Substitutions in a minibinder against a DUF177 protein

The binder covers a patch of the DUF177 domain-containing protein from Tissierellia bacterium where an acidic strand lies beside helices and loops bearing both polar and hydrophobic side chains. It is a 71-residue minibinder that faces this surface with its second and third helices. All structures and binding effects here come from computation rather than measurement.

Target, possibly one domain of the protein: MKKLISALQFQNSVEFDENYLLDLGGEGEDKAHIWGRLSREGQEYVLDYEGDALLSSTCDRCLEACQCSIHVDYCEQLDEETMEMGLEEIARQEFILQRPLQILCSQDCKGLCIHCGANLNKGACNCEAPVDPRLEKLLTLIKD

Starting binder: NVREDRRYVEKVYEYFLKNADRMSKEELKEIEREFMRYFRKVLKNGEGEEEQKLFDLLKIYILAVRAKIRQ

Backbone model:
């Protein structure tokens, strides 16, 4: 933030394009890309930016590892607190704000079987049709 | 304390709901800034059940106010 503010001594706005590793509450640190502009409007500083992050997390239905894309697009008037925080932390907090409440590996995730915990996205579980050796033998006799 | 902060932000949100159609964009931005102050505070103050409740509320409140500003 201070480097950007210093550049405003020579021009009315300064552009930035930064890449960070951020703790977004997933499984470690995640890559984030932030681009935008800091400008001075009278006695005020205005931060106008967009960003993308790819959050590594777990699916809330099936518990498989998955990734969640988060896009931010915001324009904010800075105060003393946000100027002290700096661009990286401002961006981290905005990504956390925009993070979905429910993270799914796909919109159509089938989740886990409530009886055995099997991942229903990988096929049906065995809970509904346990194989009885007597039934299996009978079925082979009937079929041929 | 975090419980008092939650009661306060809930009162601010009640005011927003009752008055949003009559508020200017500058007044709505003041509400948003107030919620953002508390959101940042809860992110600094760490973890706990009450902090998580406040975090969840503020997330909803901030996004609702931003949606109104964009109208």

Each mutant is built on the running best, initially the starting binder, and compared with it. Substitutions are always in the binder, and target residues are marked as such.

Q: R66, in helix 3, lies against target Y74 and forms a salt bridge with target E94. What does R66V do?

A: The mutant scores far below the start, and no reliable binding pose emerges. Valine is short and uncharged, so it presumably cannot replace either interaction.

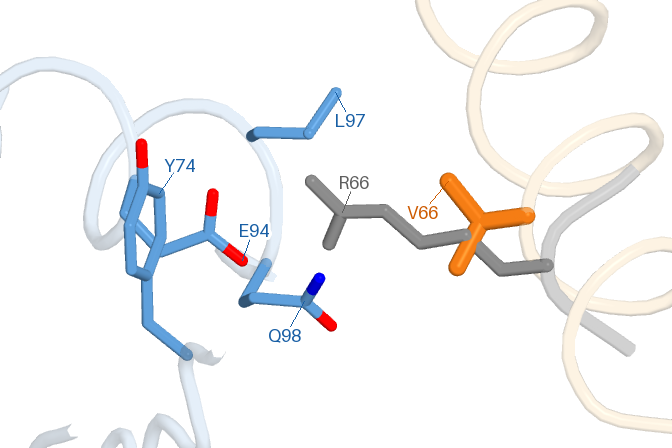
R66V near target Y74, E94, L97 and Q98, with the old side chain gray, the new one orange and target residues blue. Dashes in these pictures mark polar contacts in a single prediction; the description keeps to bonds found in a majority of the models.

Q: R40, in helix 2, pairs with target E76, packs against target M85 and Q93, and hydrogen-bonds to that glutamine. How does R40Y fare?

A: The predicted effect is strongly negative, leaving the binder's placement uncertain. Tyrosine offers bulk and a hydroxyl, but probably misses arginine's charge and flexible reach.

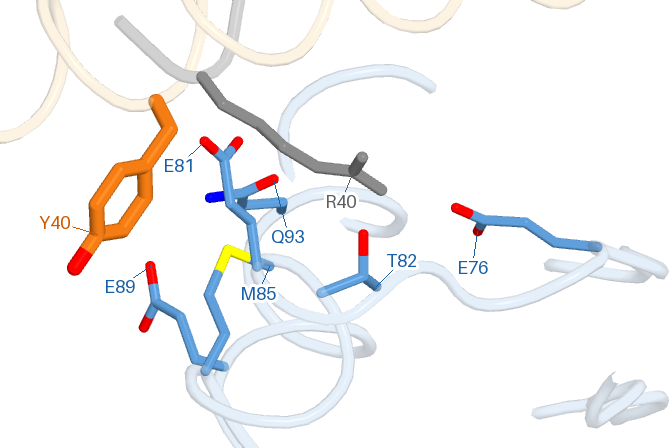
R40Y with target E76, E81, M85 and Q93.

Q: R33, in helix 2, has no lasting target contact, while R66 meets target Y74 and E94. What follows from R33D/R66H?

A: This mutant is far inferior by the score and has no dependable pose. Histidine, shorter and mostly neutral, may fail to hold target E94, though the added aspartate could also contribute.

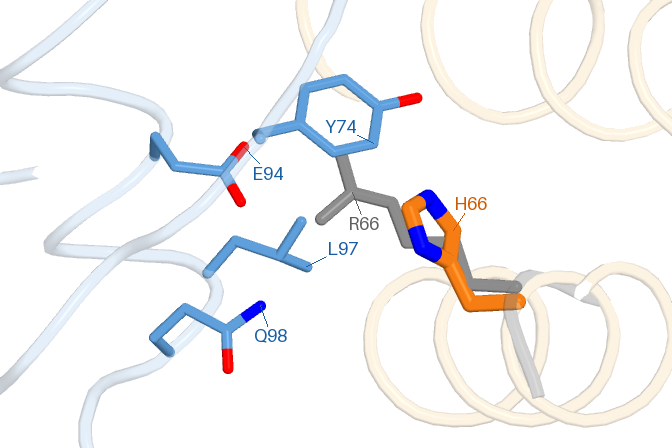
R66H, laid onto the earlier pose, with target Y74 and E94.

Q: F39, in helix 2, rests on target L97, next to R40 and its salt bridge to target E76. What happens with F39Y/R40N?

A: The pair scores well below the start, with no trustworthy placement. Asparagine removes charge and reach, while tyrosine brings a hydroxyl to a hydrophobic contact. Either could be responsible.

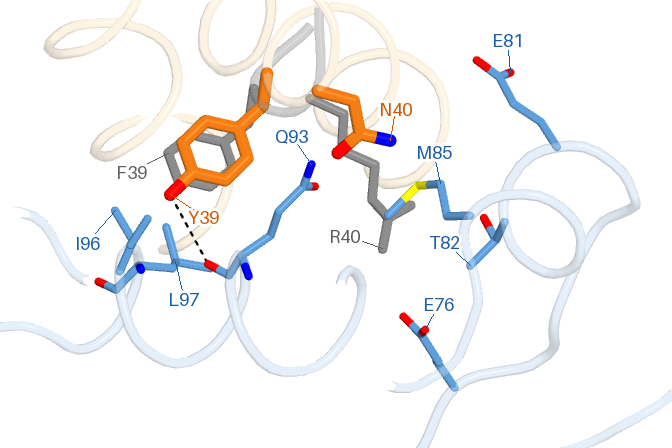
F39Y/R40N with target E76, Q93, I96 and L97.

Q: F39 and helix 3 residue I62 both touch target L97. How does F39T/I62M compare?

A: It is much inferior by the score. M62 keeps the contact, but T39 only grazes the leucine. Binder M36 gains packing on target Y74, and R40 loses its packing on target Q93. Reduced hydrophobic cover at position 39 is a plausible cause, though not an isolated one.

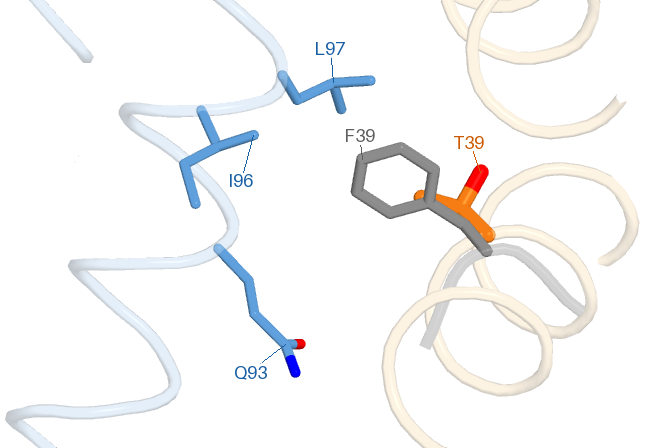
F39T with target Q93, I96 and L97.

Q: E32, in helix 2, hydrogen-bonds to target Y74, and R40 engages target E76, M85 and Q93. What is the effect of E32F/R40W?

A: The predicted effect is heavily negative, and the pose is unresolved. Losing R40 may suffice to explain it, as with R40Y, so this says little about a ring at position 32.

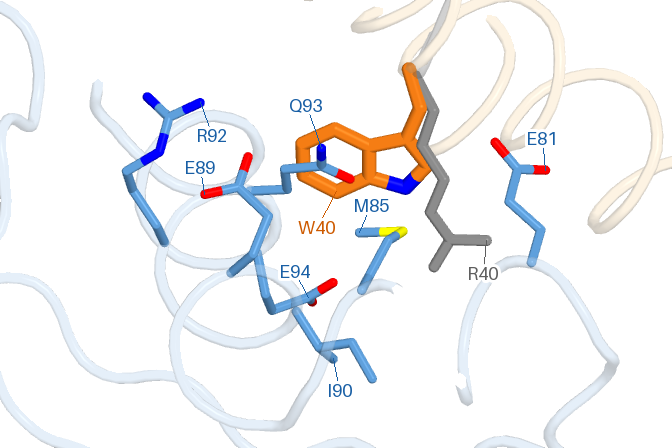
R40W, laid onto the earlier pose, with target E81, M85, R92 and Q93.

Q: N1, at the binder's tip, makes no steady target contact, and E32 bonds to target Y74. What does N1G/E32D do?

A: It scores about level with the start, which remains the running best. G1 has no steady contact either, while D32 retains the hydrogen bond and packs on target Y74. The shorter acid apparently does the same job.

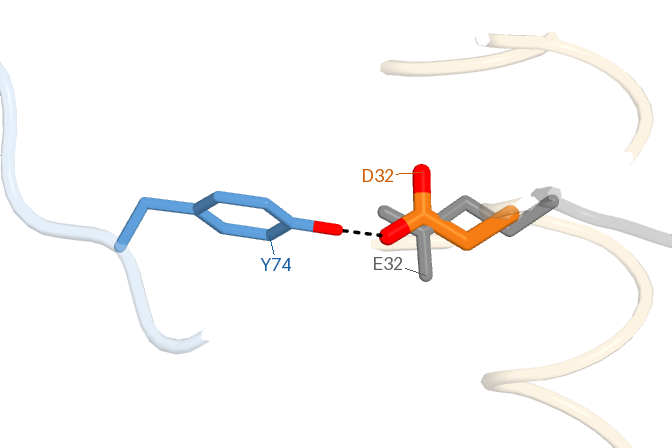
E32D beside target Y74.

Q: R40 and R66 form salt bridges with target E76 and E94, respectively. Where does R40Q/R66K land?

A: It scores far below the start, without a credible pose. Glutamine keeps polarity but loses charge, and lysine keeps charge but lacks arginine's flat, hydrogen-bonding guanidinium group. Their separate costs are unknown.

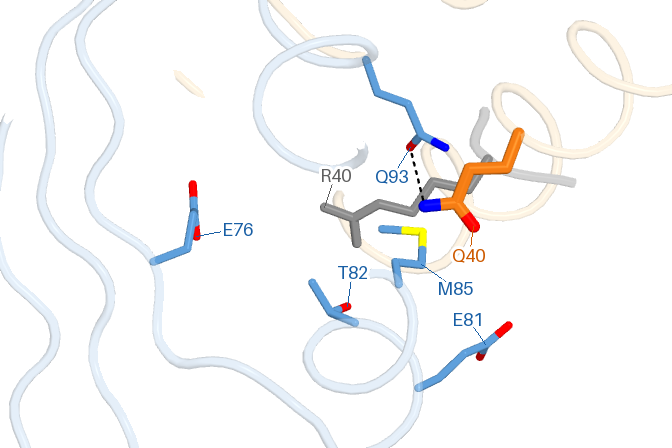
R40Q with target E76, E81, M85 and Q93.

Q: E32 bonds to target Y74, while D56, in helix 3, has no regular partner on the target. What comes of E32Y/D56E?

A: The mutant is superior by the score and becomes the running best. Y32 packs on target E76, and the longer E56 reaches target L101. R40 trades target E76 for E81 and adds a hydrogen bond to target T82. K59 gains a bond to the backbone of target L97, while R66 leaves target Y74. Added packing and one less acid near the acidic strand may both help.

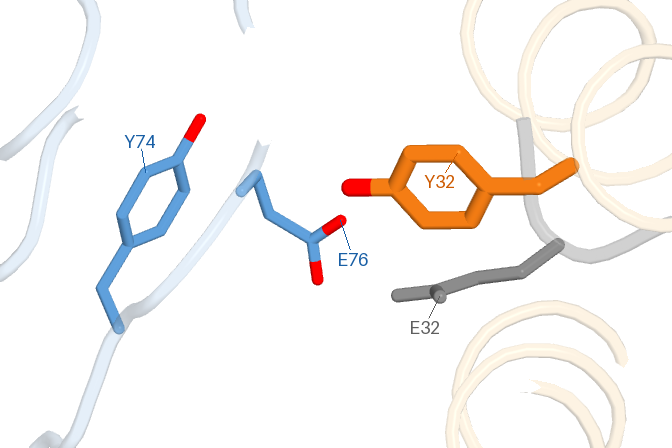
E32Y with target Y74 and E76.

Q: R40 now engages target E81, T82, M85 and Q93, and I62 touches target L97. How does R40E/I62V fare?

A: The predicted effect is sharply negative. The pose shifts, and E40 pairs with target R92 but sits near the like charge of target E89. V62 still touches target L97, yet Y32, L43 and F55 lose packing contacts. The charge reversal probably displaces the binder.

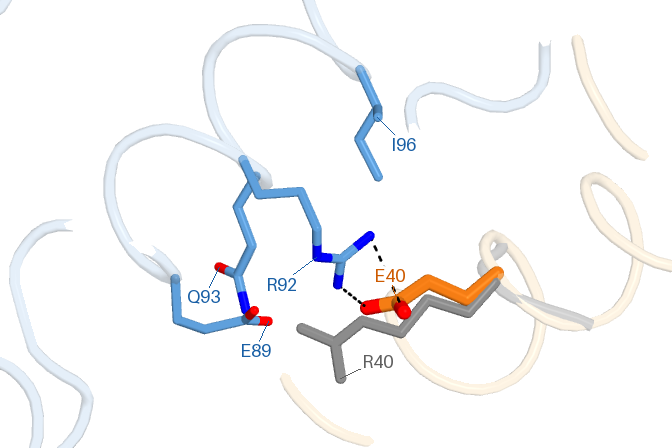
R40E with target E89, R92, Q93 and I96, the old binder laid onto the new pose.

Q: In helix 3, K59 bonds to the backbone of target I96, L97 and R99 and packs on target L97 and L101. R70 pairs with target E76. What does K59H/R70F do?

A: It scores far below the running best. H59 keeps most of those contacts but loses the bond to target I96, and F70 settles on target Y74. Target E76 loses its salt bridges to both R70 and R66, along with Y32's packing, which may explain much of the drop.

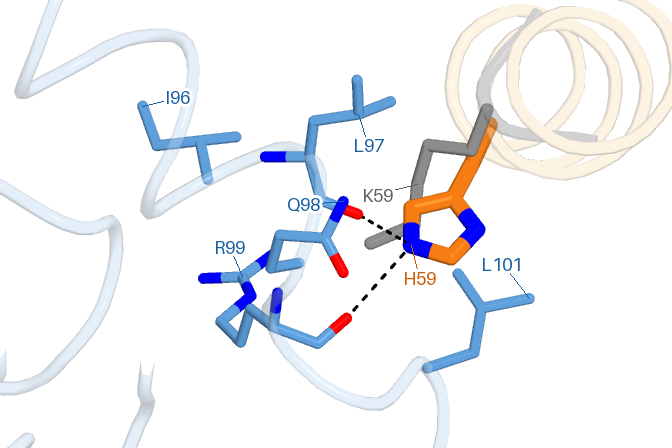
K59H with target I96, L97, R99 and L101.

Q: Y32 lies on target E76, and Q52, in helix 3, lacks a steady target contact. What is the result of Y32Q/Q52L?

A: This mutant is inferior by the score. Q32 hydrogen-bonds to target E76, while L52 finds no partner. The ring's packing seems worth more than that bond, although Q52L may have its own cost.

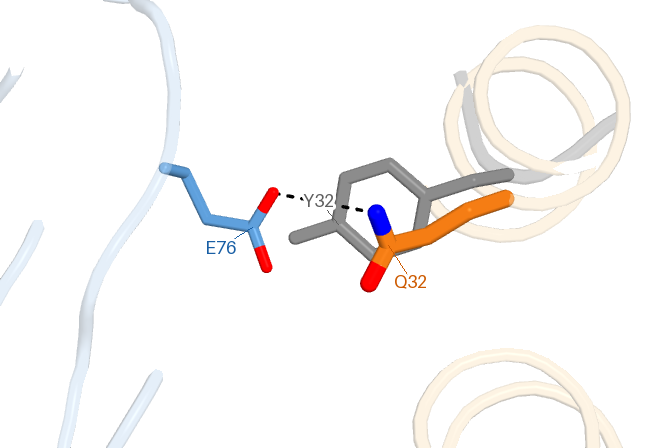
Y32Q beside target E76.

Q: In the running best, R33 forms a salt bridge with target D79, and R40 with target E81. What happens with R33E/R40E?

A: The predicted effect is negative. E33 has no steady contact, and E40 again turns to target R92 and I96 in a shifted pose. K29 picks up target D79 and E81, perhaps partly compensating, but Y32, L43 and F55 lose packing contacts.

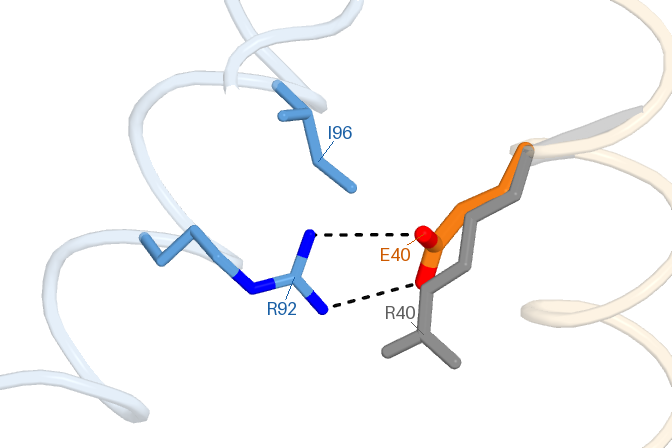
R40E with target R92 and I96, the old binder laid onto the new pose.

Q: F39 and helix 3 residue L63 both pack against target L97. How does F39V/L63I compare?

A: It is far inferior by the score, and no pose is predicted with confidence. Both replacements branch close to the backbone, which suits helices less well, and valine is much smaller than phenylalanine. Either change could loosen the fit around target L97.

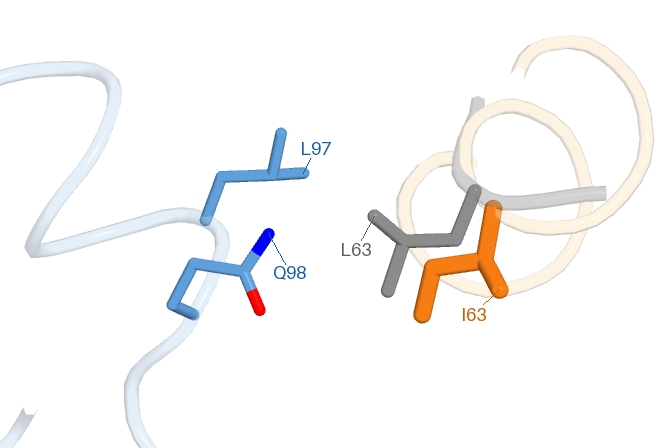
L63I, laid onto the earlier pose, with target L97 and Q98.

Q: R33 pairs with target D79, and I62 sits on target L97. What does R33P/I62R do?

A: The mutant scores far below the running best, with no reliable placement. Proline tends to break helices, and arginine puts charge into a hydrophobic contact, so both are suspects.

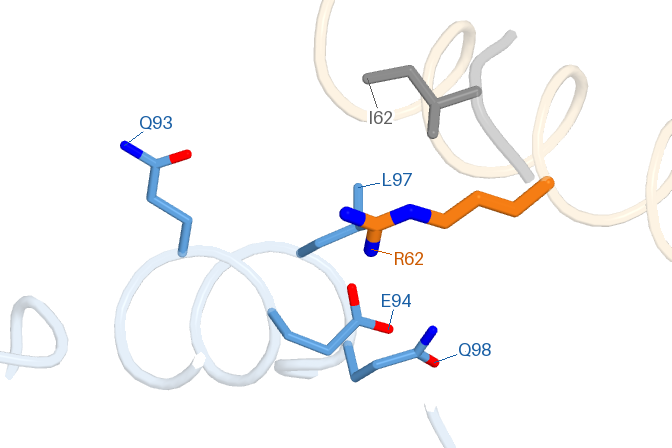
I62R, laid onto the earlier pose, with target Q93, E94, L97 and Q98.

Q: V2, in helix 1, has no steady target contact, and K29, in helix 2, hydrogen-bonds to target Q77. What follows from V2M/K29Y?

A: The predicted effect is positive, and both substitutions are carried forward. Y29 bonds to target E76 and the backbone of target Q77, and also packs on that glutamine. F55 gains target L101, while L63 leaves target L97. Since M2 makes no steady contact, tyrosine's fit along the strand is the likelier cause.

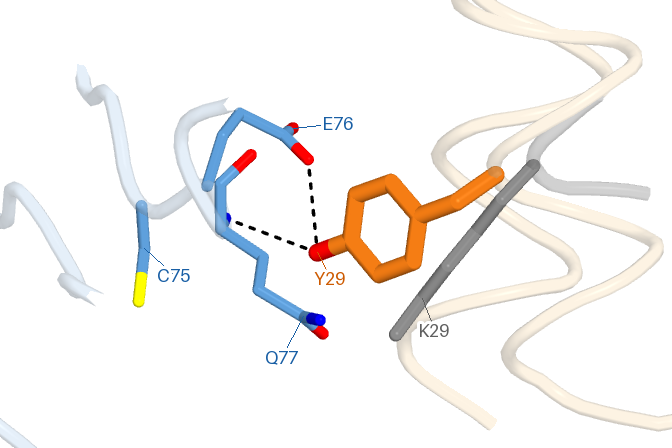
K29Y with target C75, E76 and Q77.

Q: R40 still contacts target E81, T82, M85 and Q93. How does R40Y fare in this background?

A: It again scores far below the running best. Y40 holds no steady contact with the target, suggesting that the gains elsewhere cannot cover for the arginine.

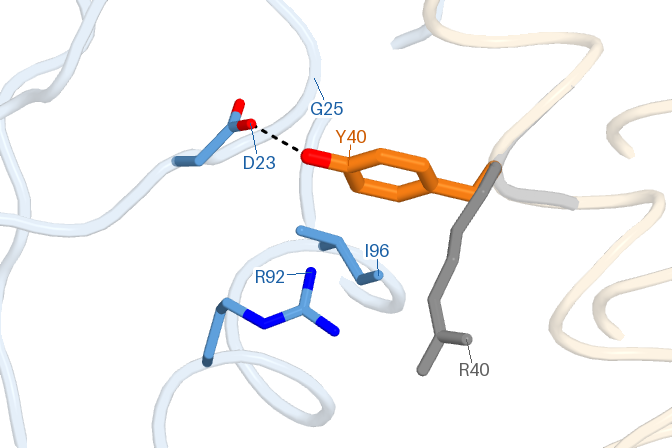
R40Y with target D23, G25, R92 and I96, the old binder laid onto the new pose.

Q: R33 packs against target D79 and forms a salt bridge with it. What is the effect of R33N?

A: The mutant is superior by the score and becomes the running best. N33 keeps the packing but gives up the salt bridge, so the contacts do not explain the gain.

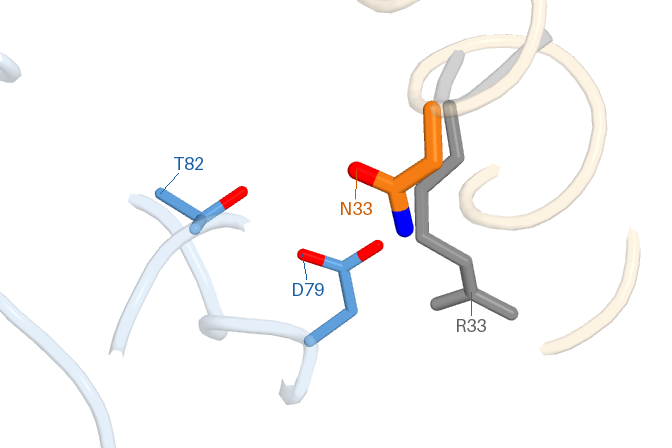
R33N with target D79 and T82.

The overall best carries V2M/K29Y/E32Y/R33N/D56E. It scores far above the start, and its interface is predicted with confidence.

Final binder: NMREDRRYVEKVYEYFLKNADRMSKEELYEIYNEFMRYFRKVLKNGEGEEEQKLFELLKIYILAVRAKIRQ

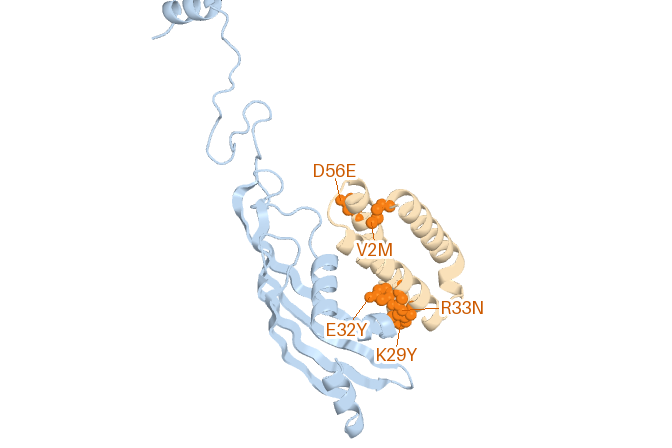
The final complex, with the target pale blue, the binder pale orange and side chains that differ from the start as orange spheres.

Against this target, the predictions favor arginine at binder position 40, reaching target E81, T82, M85 and Q93, and at position 66, pairing with target E76 and E94. Single substitutions support both most directly. In the final model, R37 and R70 add salt bridges to target E81 and E76, respectively.

The predictions also favor hydrophobic cover over target I96, L97 and L101, supplied by F39, L43, F55 and I62, with K59 bonding to the nearby backbone and E56 touching target L101. Along the strand they favor tyrosines at positions 29 and 32 against target E76 and Q77, and asparagine at position 33 beside target D79.

The changes to avoid are replacing R40 or R66 and, on the weaker evidence of paired substitutions, shrinking F39, putting charge at position 62 or proline in helix 2, and removing K59 and R70 together.